# Reading a minibinder's interface with the copper chaperone PCu(A)C

The binder covers a methionine-rich group of strands, and the loops beside them, on PCu(A)C, a copper chaperone from Rhodoblastus. All structures and binding outcomes here are computer predictions, and none has been measured.

Target sequence: MKLPPLFAATALLLAVAGPAAAQTGAVRVDHPWSRATPAGATAGAAYMTIENVGNADDRLTGVSSDIAATTEIHEMKMADGVMKMRAVTDGLAVPAHGAVALKPGGYHVMLVGLKKPLKTGETVILTLDFAKAGKVEVSAPVMDMTSTGPKMERMKMH

Starting 89-residue minibinder: GKNISAEAYLYEPNGKEPLIYFLRIKEKDGKETQLAAKSSKNPEEARKKLIEKVKKEYPGAEEVLKNLKPEKVPGPPFDPPEDFELLNQ

The two are predicted to dock like this:
């Protein structure tokens, strides 16, 4: 009995890092994003996860963007029904083999003195300055004003 | 010392309760702190929470805070607006 030709499917397992990831040295910036702002808004925010896969501690010391006059790293805290927000002036630590999330209700990048409102579907270019890894440029898509961030699941390899 | 200035704002997210009281503190060196608290029916409850927190951090600020009158605003007085949503948690 002669067998018919088999459909040889070569399954190529690809680790898909989404286009929202950027890396310099041991630091990886994952899923950068921003929210749309209302007309006439003068400030916006950007969010991301920063991973340090290296053996040395690093620090996010600054951010810049052409869309804003200045940028700042801010921390928001909630305690006893009071929300408090203040600038992080000493930079944001990114421990070795660790990650730090910049998300609504925590750390975030403030875009101060926006040149124009941010509209859904646009992209904000951010340059992050790390003490050891140096500069990392990221593209943050602008999402709806009600968004809590990209709803992406990482590709799991099994 | 006690060289701060303060601004107060009152916001009704849905034109109704809960009321949200905002306090912006500016120090002489330009450092800014923003505080907010939700109130169910009485903005004085939120105001007292914020003033107590400011008095702990800025001893002697009572004179600046004493005469502070909130301005009603149509939206959160600080950006980005999404930071306000956390008061609804």

At the start, the binder's third strand forms backbone hydrogen bonds with target Met83 and Met85. Its helix lies against target Val82, and a long C-terminal loop reaches target Arg35, Tyr47 and Met76. Every mutation is in the binder, and each mutant is built from the running best and compared with it.

## The strand and helix over target Val82

What happens with Leu35→Glu in the third strand and Glu57→Tyr in the helix?

Prediction: The pair is computed to be strongly unfavorable, with no reliable binding pose. Binder Leu35 had packed against target Val82, and binder Glu57 had formed a salt bridge with target Lys84. Putting a charge beside a valine and removing one beside a lysine could each be costly.

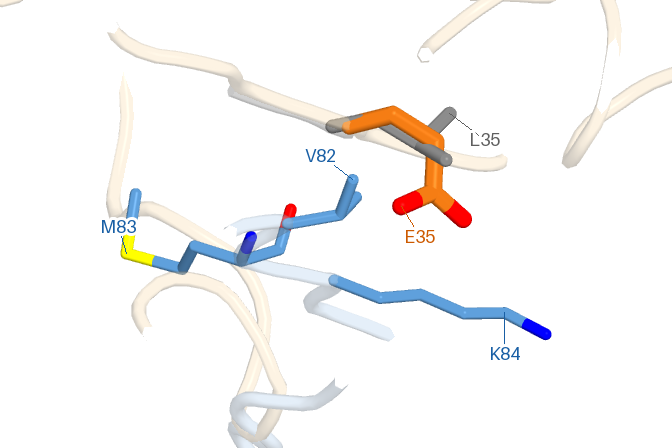
Leu35→Glu near target Val82, Met83 and Lys84, with the old side chain gray, the new one orange and target residues blue. Only one of the repeated predictions is pictured each time, with dashes for its possible hydrogen bonds; the text goes by what most predictions agree on, which may be fewer bonds.

How does the design respond to Lys49→Gln in the helix and Phe78→Ile in the loop?

Prediction: Predicted affinity is far lower, and the binder cannot be placed with confidence. Binder Lys49 had rested on target Val82, while binder Phe78 had no stable target contact. These contacts do little to explain so large a loss.

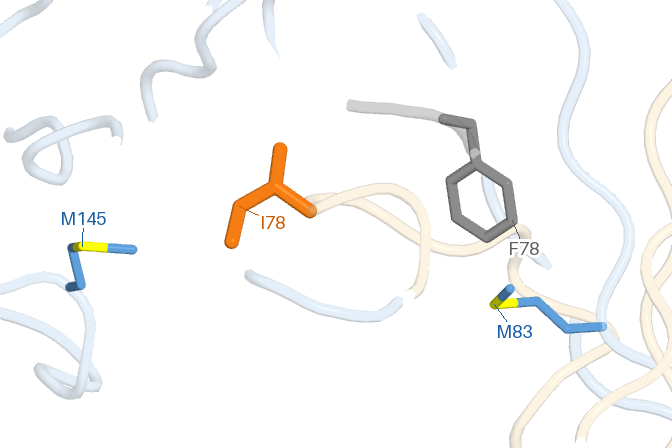
Phe78→Ile overlaid on the earlier pose, with target Met83 and Met145.

What follows from Leu50→Tyr in the helix together with Phe78→Met?

Prediction: The modelled interface deteriorates sharply, leaving no dependable pose. Binder Leu50 belongs to the cluster around target Val82, where a larger, more polar tyrosine may not fit. The loop mutation could also contribute.

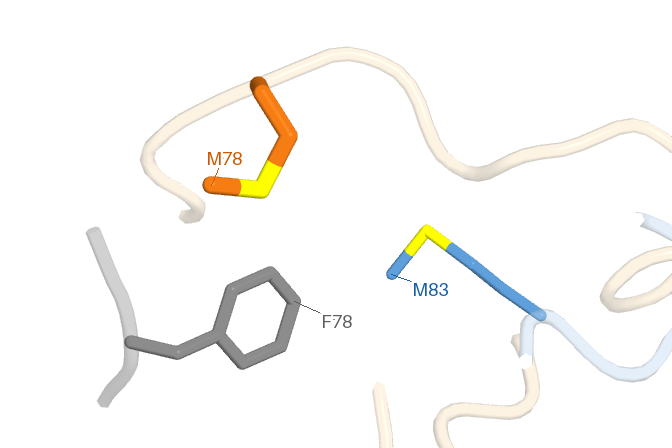
Phe78→Met overlaid on the earlier pose, with target Met83.

## Along the third strand

What is the effect of Ala36→Phe in the strand and Glu57→Gln in the helix?

Prediction: Predicted binding is greatly reduced, and no convincing complex forms. The backbone of binder Ala36 had hydrogen-bonded to target Met83, and a bulky ring might hold the strands apart. Glutamine at binder position 57 also lacks the charge that paired with target Lys84.

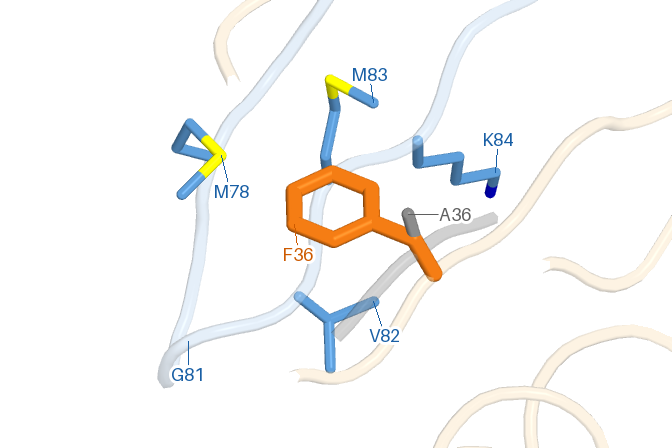
Ala36→Phe overlaid on the earlier pose, with target Met78 and Gly81 through Lys84.

How do Leu35→Gln and the loop mutation Asp79→Glu fare together?

Prediction: Predicted affinity decreases steeply, and the pose becomes uncertain. Binder Asp79 had lain against target Ala43, and glutamate keeps its charge. Placing a polar amide where binder Leu35 met target Val82 is the more drastic change in chemistry, and so the likelier cause.

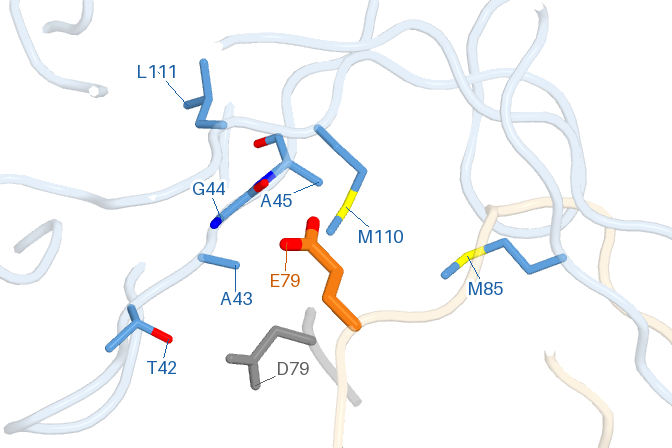
Asp79→Glu overlaid on the earlier pose, with nearby target residues including Ala43, Met85 and Met110.

What about Ala37→Gly and Lys38→Arg, further along the strand?

Prediction: This mutant is computed to be highly unfavorable and has no trustworthy pose. Both binder residues had only grazed target Gly81, with Ala37 also brushing target Val82. Such light contacts do not explain the result, though glycine may loosen the strand.

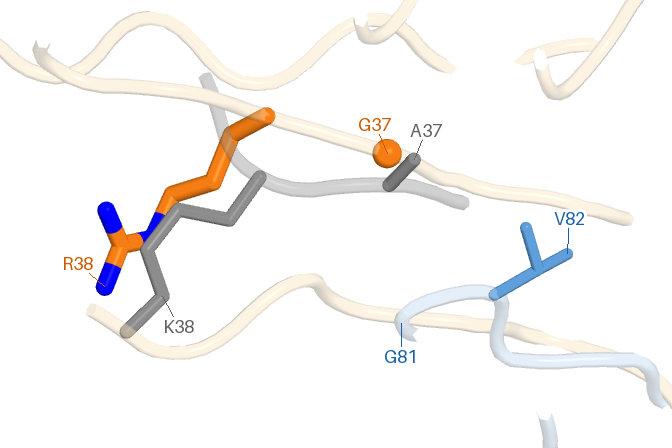
Ala37→Gly and Lys38→Arg overlaid on the earlier pose, with target Gly81 and Val82.

What comes of combining Lys31→Asp and Ala36→Tyr in the same strand?

Prediction: Predicted affinity is much lower, again without a credible pose. Binder Lys31 had sat near the like charge of target Arg86, so aspartate looks helpful in principle. Any benefit may be overwhelmed by the large ring at binder position 36, where the backbone had paired with target Met83.

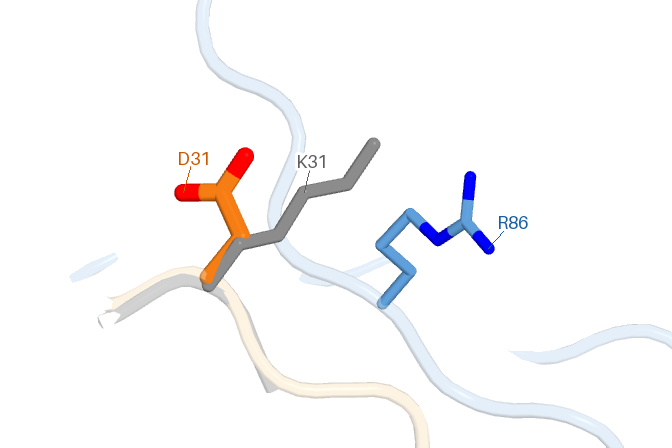
Lys31→Asp overlaid on the earlier pose, with target Arg86.

## The long loop and its neighbors

How does Ala36→Leu perform alongside Phe78→Met?

Prediction: The modelled interface deteriorates severely, and no pose is well supported. Leucine may also be too large for the close approach of binder position 36 to target Met83. However, every mutant so far that replaces binder Phe78 has also lost its pose, so either mutation could be responsible.

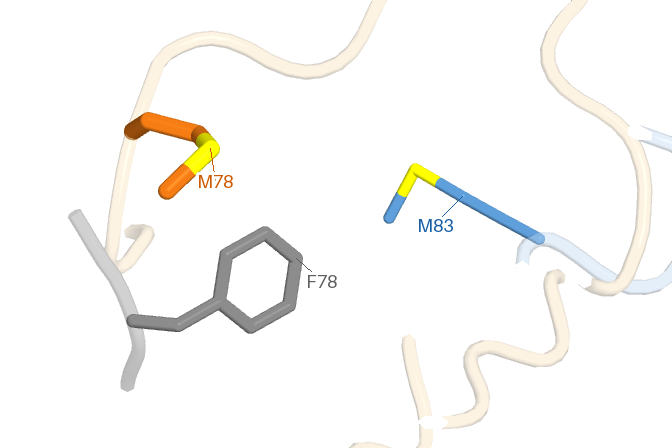
Phe78→Met from this mutant, overlaid on the earlier pose beside target Met83.

What results from Lys53→Glu in the helix and Leu86→Ser in the loop?

Prediction: Predicted affinity increases, and this mutant becomes the running best. Binder Glu53 still packs against target Val82, as the lysine did, and adds a salt bridge to target Lys84, which binder Glu57 gives up. Binder Ser86 loses the leucine's contact with target Met76.

The pose shifts, bringing binder Pro76 onto target Pro38 and binder Glu82 onto target Pro104. Replacing a positive charge with a negative one near a target lysine is a plausible source of the gain, but neither mutation is tested alone.

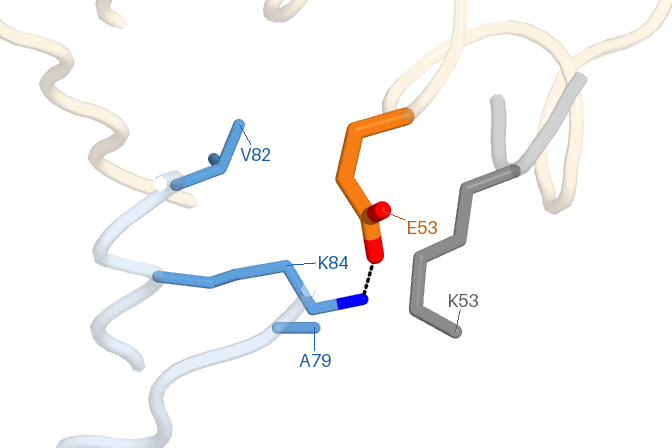
Lys53→Glu with target Ala79, Val82 and Lys84.

What do the loop mutations Asp79→Glu and Glu82→Phe do?

Prediction: Predicted binding is essentially unchanged, so the running best stays. Binder position 79 only skims target Ala43 and Met110 with either acid. At binder position 82, phenylalanine trades contacts with target Pro104 and Thr148 for packing on target Met83, while binder Pro76 leaves target Pro38. Gains and losses may cancel.

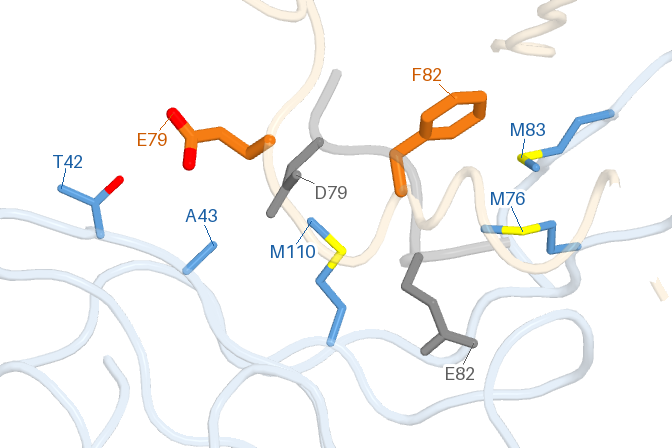
Asp79→Glu and Glu82→Phe, with the old binder overlaid on the new pose, near target Thr42, Ala43, Met76, Met83 and Met110.

And if Glu82→Phe is paired with Gln34→Leu in the strand?

Prediction: Predicted affinity stays about level, and neither mutation is kept. Binder Leu34 preserves the glutamine's backbone hydrogen bond and packing with target Met85. Binder Phe82 reaches target Met76 and Met83 in a shifted pose, and binder Lys31 moves away from target Arg86, but binder Pro76 again loses target Pro38. New hydrophobic contacts evidently do not guarantee a net gain.

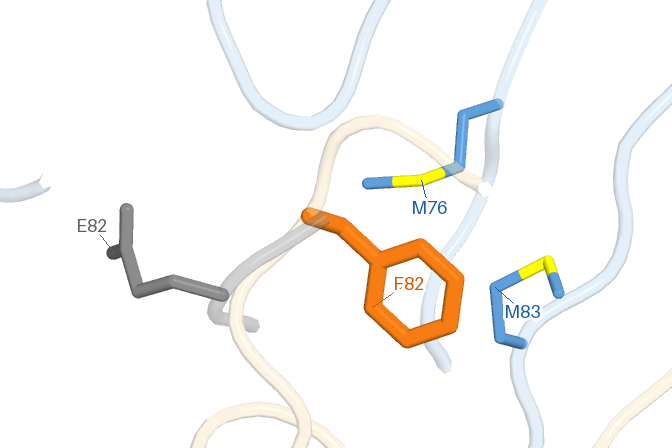
Glu82→Phe, with the old binder overlaid on the new pose, beside target Met76 and Met83.

What is the outcome of Gln34→His in the strand with Pro80→Phe in the loop?

Prediction: The modelled interface improves, and both mutations join the running best. Binder His34 keeps the backbone bond and packing with target Met85. Binder Pro80 had only brushed target Arg35 and Met83, whereas phenylalanine packs against that methionine, whose flexible, sulfur-containing side chain suits an aromatic ring.

Elsewhere in the loop, binder Pro76 gains a backbone hydrogen bond to target Thr42, binder Phe78 meets target Met110, and binder Pro81 meets target Met76. Binder Glu82 and Leu87 release target Pro104 and Met78, respectively. A better-seated loop may explain the gain, though a contribution from the histidine cannot be excluded.

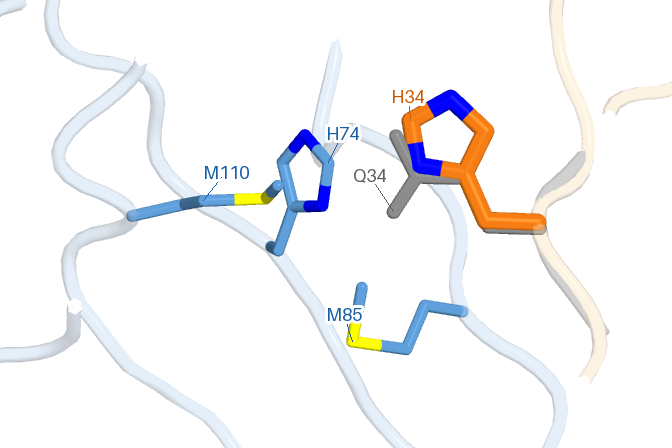
Gln34→His with target His74, Met85 and Met110.

## The paired strand and its flanks

How does the design take Glu32→Tyr in the strand and Phe80→Tyr in the loop?

Prediction: Predicted affinity is lower, and the mutant is set aside. Binder position 32 remains at the fringe of target Met85 and Arg86, and binder Tyr80 still packs on target Met83. Salt bridges even appear from binder Glu27 to target Arg86 and from binder Glu57 to target Lys84. The contacts do not account for the decline, although the added hydroxyl at binder position 80 may suit its nonpolar surroundings poorly.

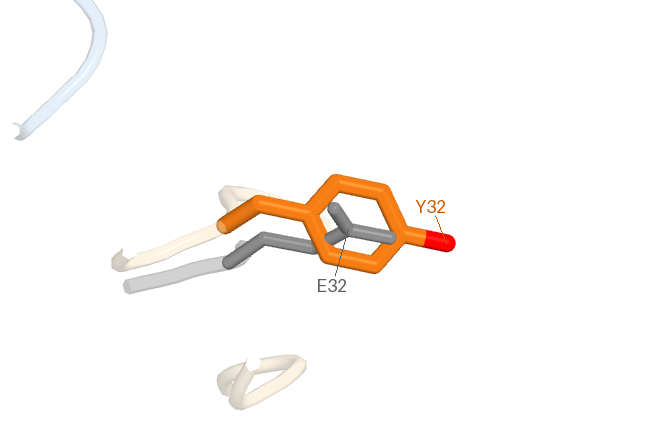
Glu32→Tyr, with no target residue close enough to be drawn.

What happens when Leu35→Ser accompanies Glu57→Met?

Prediction: Predicted binding is markedly reduced. In the running best, binder Leu35 packs on target Val82 and Lys84, and binder Glu57 forms a salt bridge with target Arg86. Ser35 instead packs on and backbone-bonds to target Met85, suggesting that the strand has slipped, and Met57 makes no lasting contact.

Binder Thr33 loses target Lys84 and Arg86, and binder Asp83 loses its salt bridge to target Arg35. New loop contacts, including a hydrogen bond from binder Asp79 to target Tyr47, do not compensate.

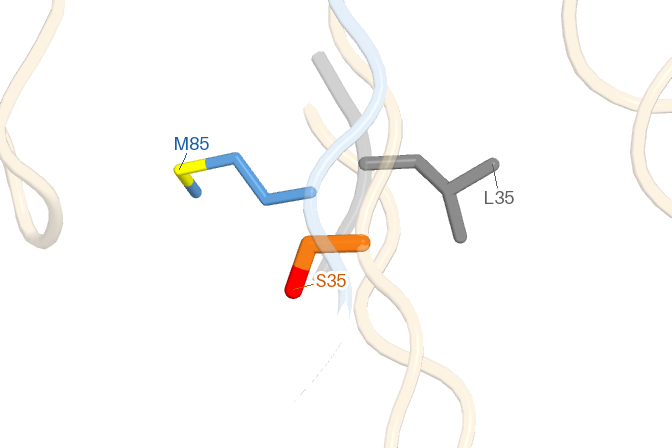
Leu35→Ser, with the old binder overlaid on the new pose, beside target Met85.

What is expected of Ala36→Ile in the strand with Asp83→Gln in the loop?

Prediction: Predicted affinity decreases, so both are dropped. Binder Ile36 retains the backbone bond and packing with target Met83, so a larger residue here does not always break the pairing. Binder Gln83 only grazes target Arg35, where aspartate had made a salt bridge, and binder Leu87 leaves target Pro104. The lost charge pair is a reasonable explanation, though isoleucine's bulk may matter too.

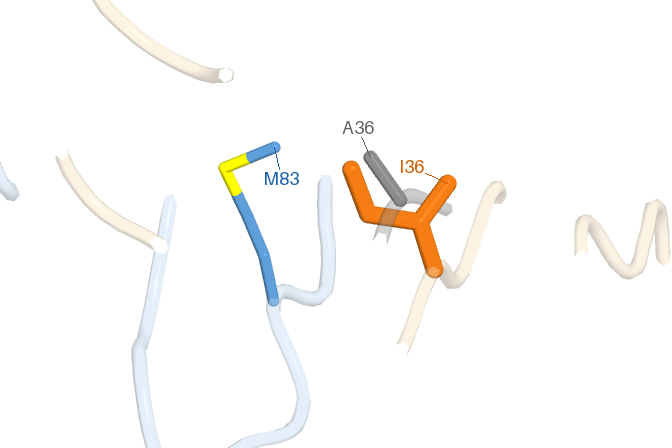
Ala36→Ile with target Met83.

How does Leu35→Asp behave in combination with Glu57→Gln?

Prediction: The pair is computed to be very unfavorable and is not kept. Binder Asp35 gives up the leucine's packing on target Val82 and Lys84, and binder Gln57 loses the salt bridge to target Arg86.

The pose shifts, with binder Asp35 replacing His34 as the backbone partner of target Met85 and binder Ala37 now bonding to target Met83. Binder Thr33 also loses its contacts. The strand appears to slide by one residue, which suggests that the leucine helps hold it in register.

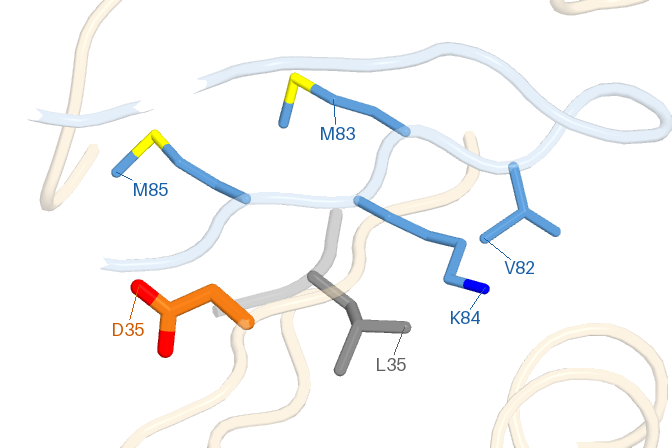
Leu35→Asp with target Val82, Met83, Lys84 and Met85.

## The whole interface

The best design overall carries Gln34→His, Lys53→Glu, Pro80→Phe and Leu86→Ser. Its predicted binding is greatly improved over the start, and its interface is modelled with confidence.

Final sequence: GKNISAEAYLYEPNGKEPLIYFLRIKEKDGKETHLAAKSSKNPEEARKKLIEEVKKEYPGAEEVLKNLKPEKVPGPPFDFPEDFESLNQ

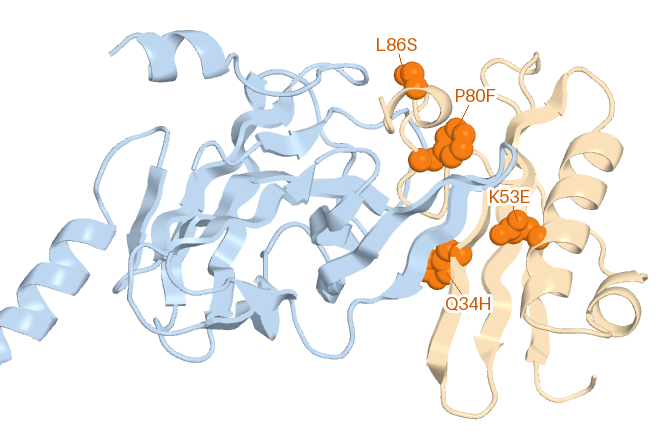
The final complex, with the target pale blue, the binder pale orange and side chains that differ from the start as orange spheres.

Because the mutations came in pairs, preferences at single positions are inferences. The predictions favor a strand whose positions 34 and 36 pair with the backbone of target Met85 and Met83. Binder position 34 works with histidine, glutamine or leucine, while position 36 does best as a small alanine. Target Val82 is best covered by nonpolar side chains, here binder Leu35 and Leu50.

Around this core, the predictions favor acids facing the target's positive charges: binder Glu53 for target Lys84, binder Glu57 for target Arg86, and binder Asp83 for target Arg35. Binder Thr33 adds a hydrogen bond to target Arg86. The target's methionines suit nonpolar rings in the loop, with binder Phe78 on target Met110, binder Phe80 and Phe84 on target Met83, and binder Pro81 on target Met76. Binder positions 79 and 82 appear more forgiving.

The changes to avoid, on these predictions, are polar or charged residues at binder position 35, bulk at 36 or 50, glycine at 37, loss of the acids at 57 and 83, and replacement of the phenylalanines at 78 and 80.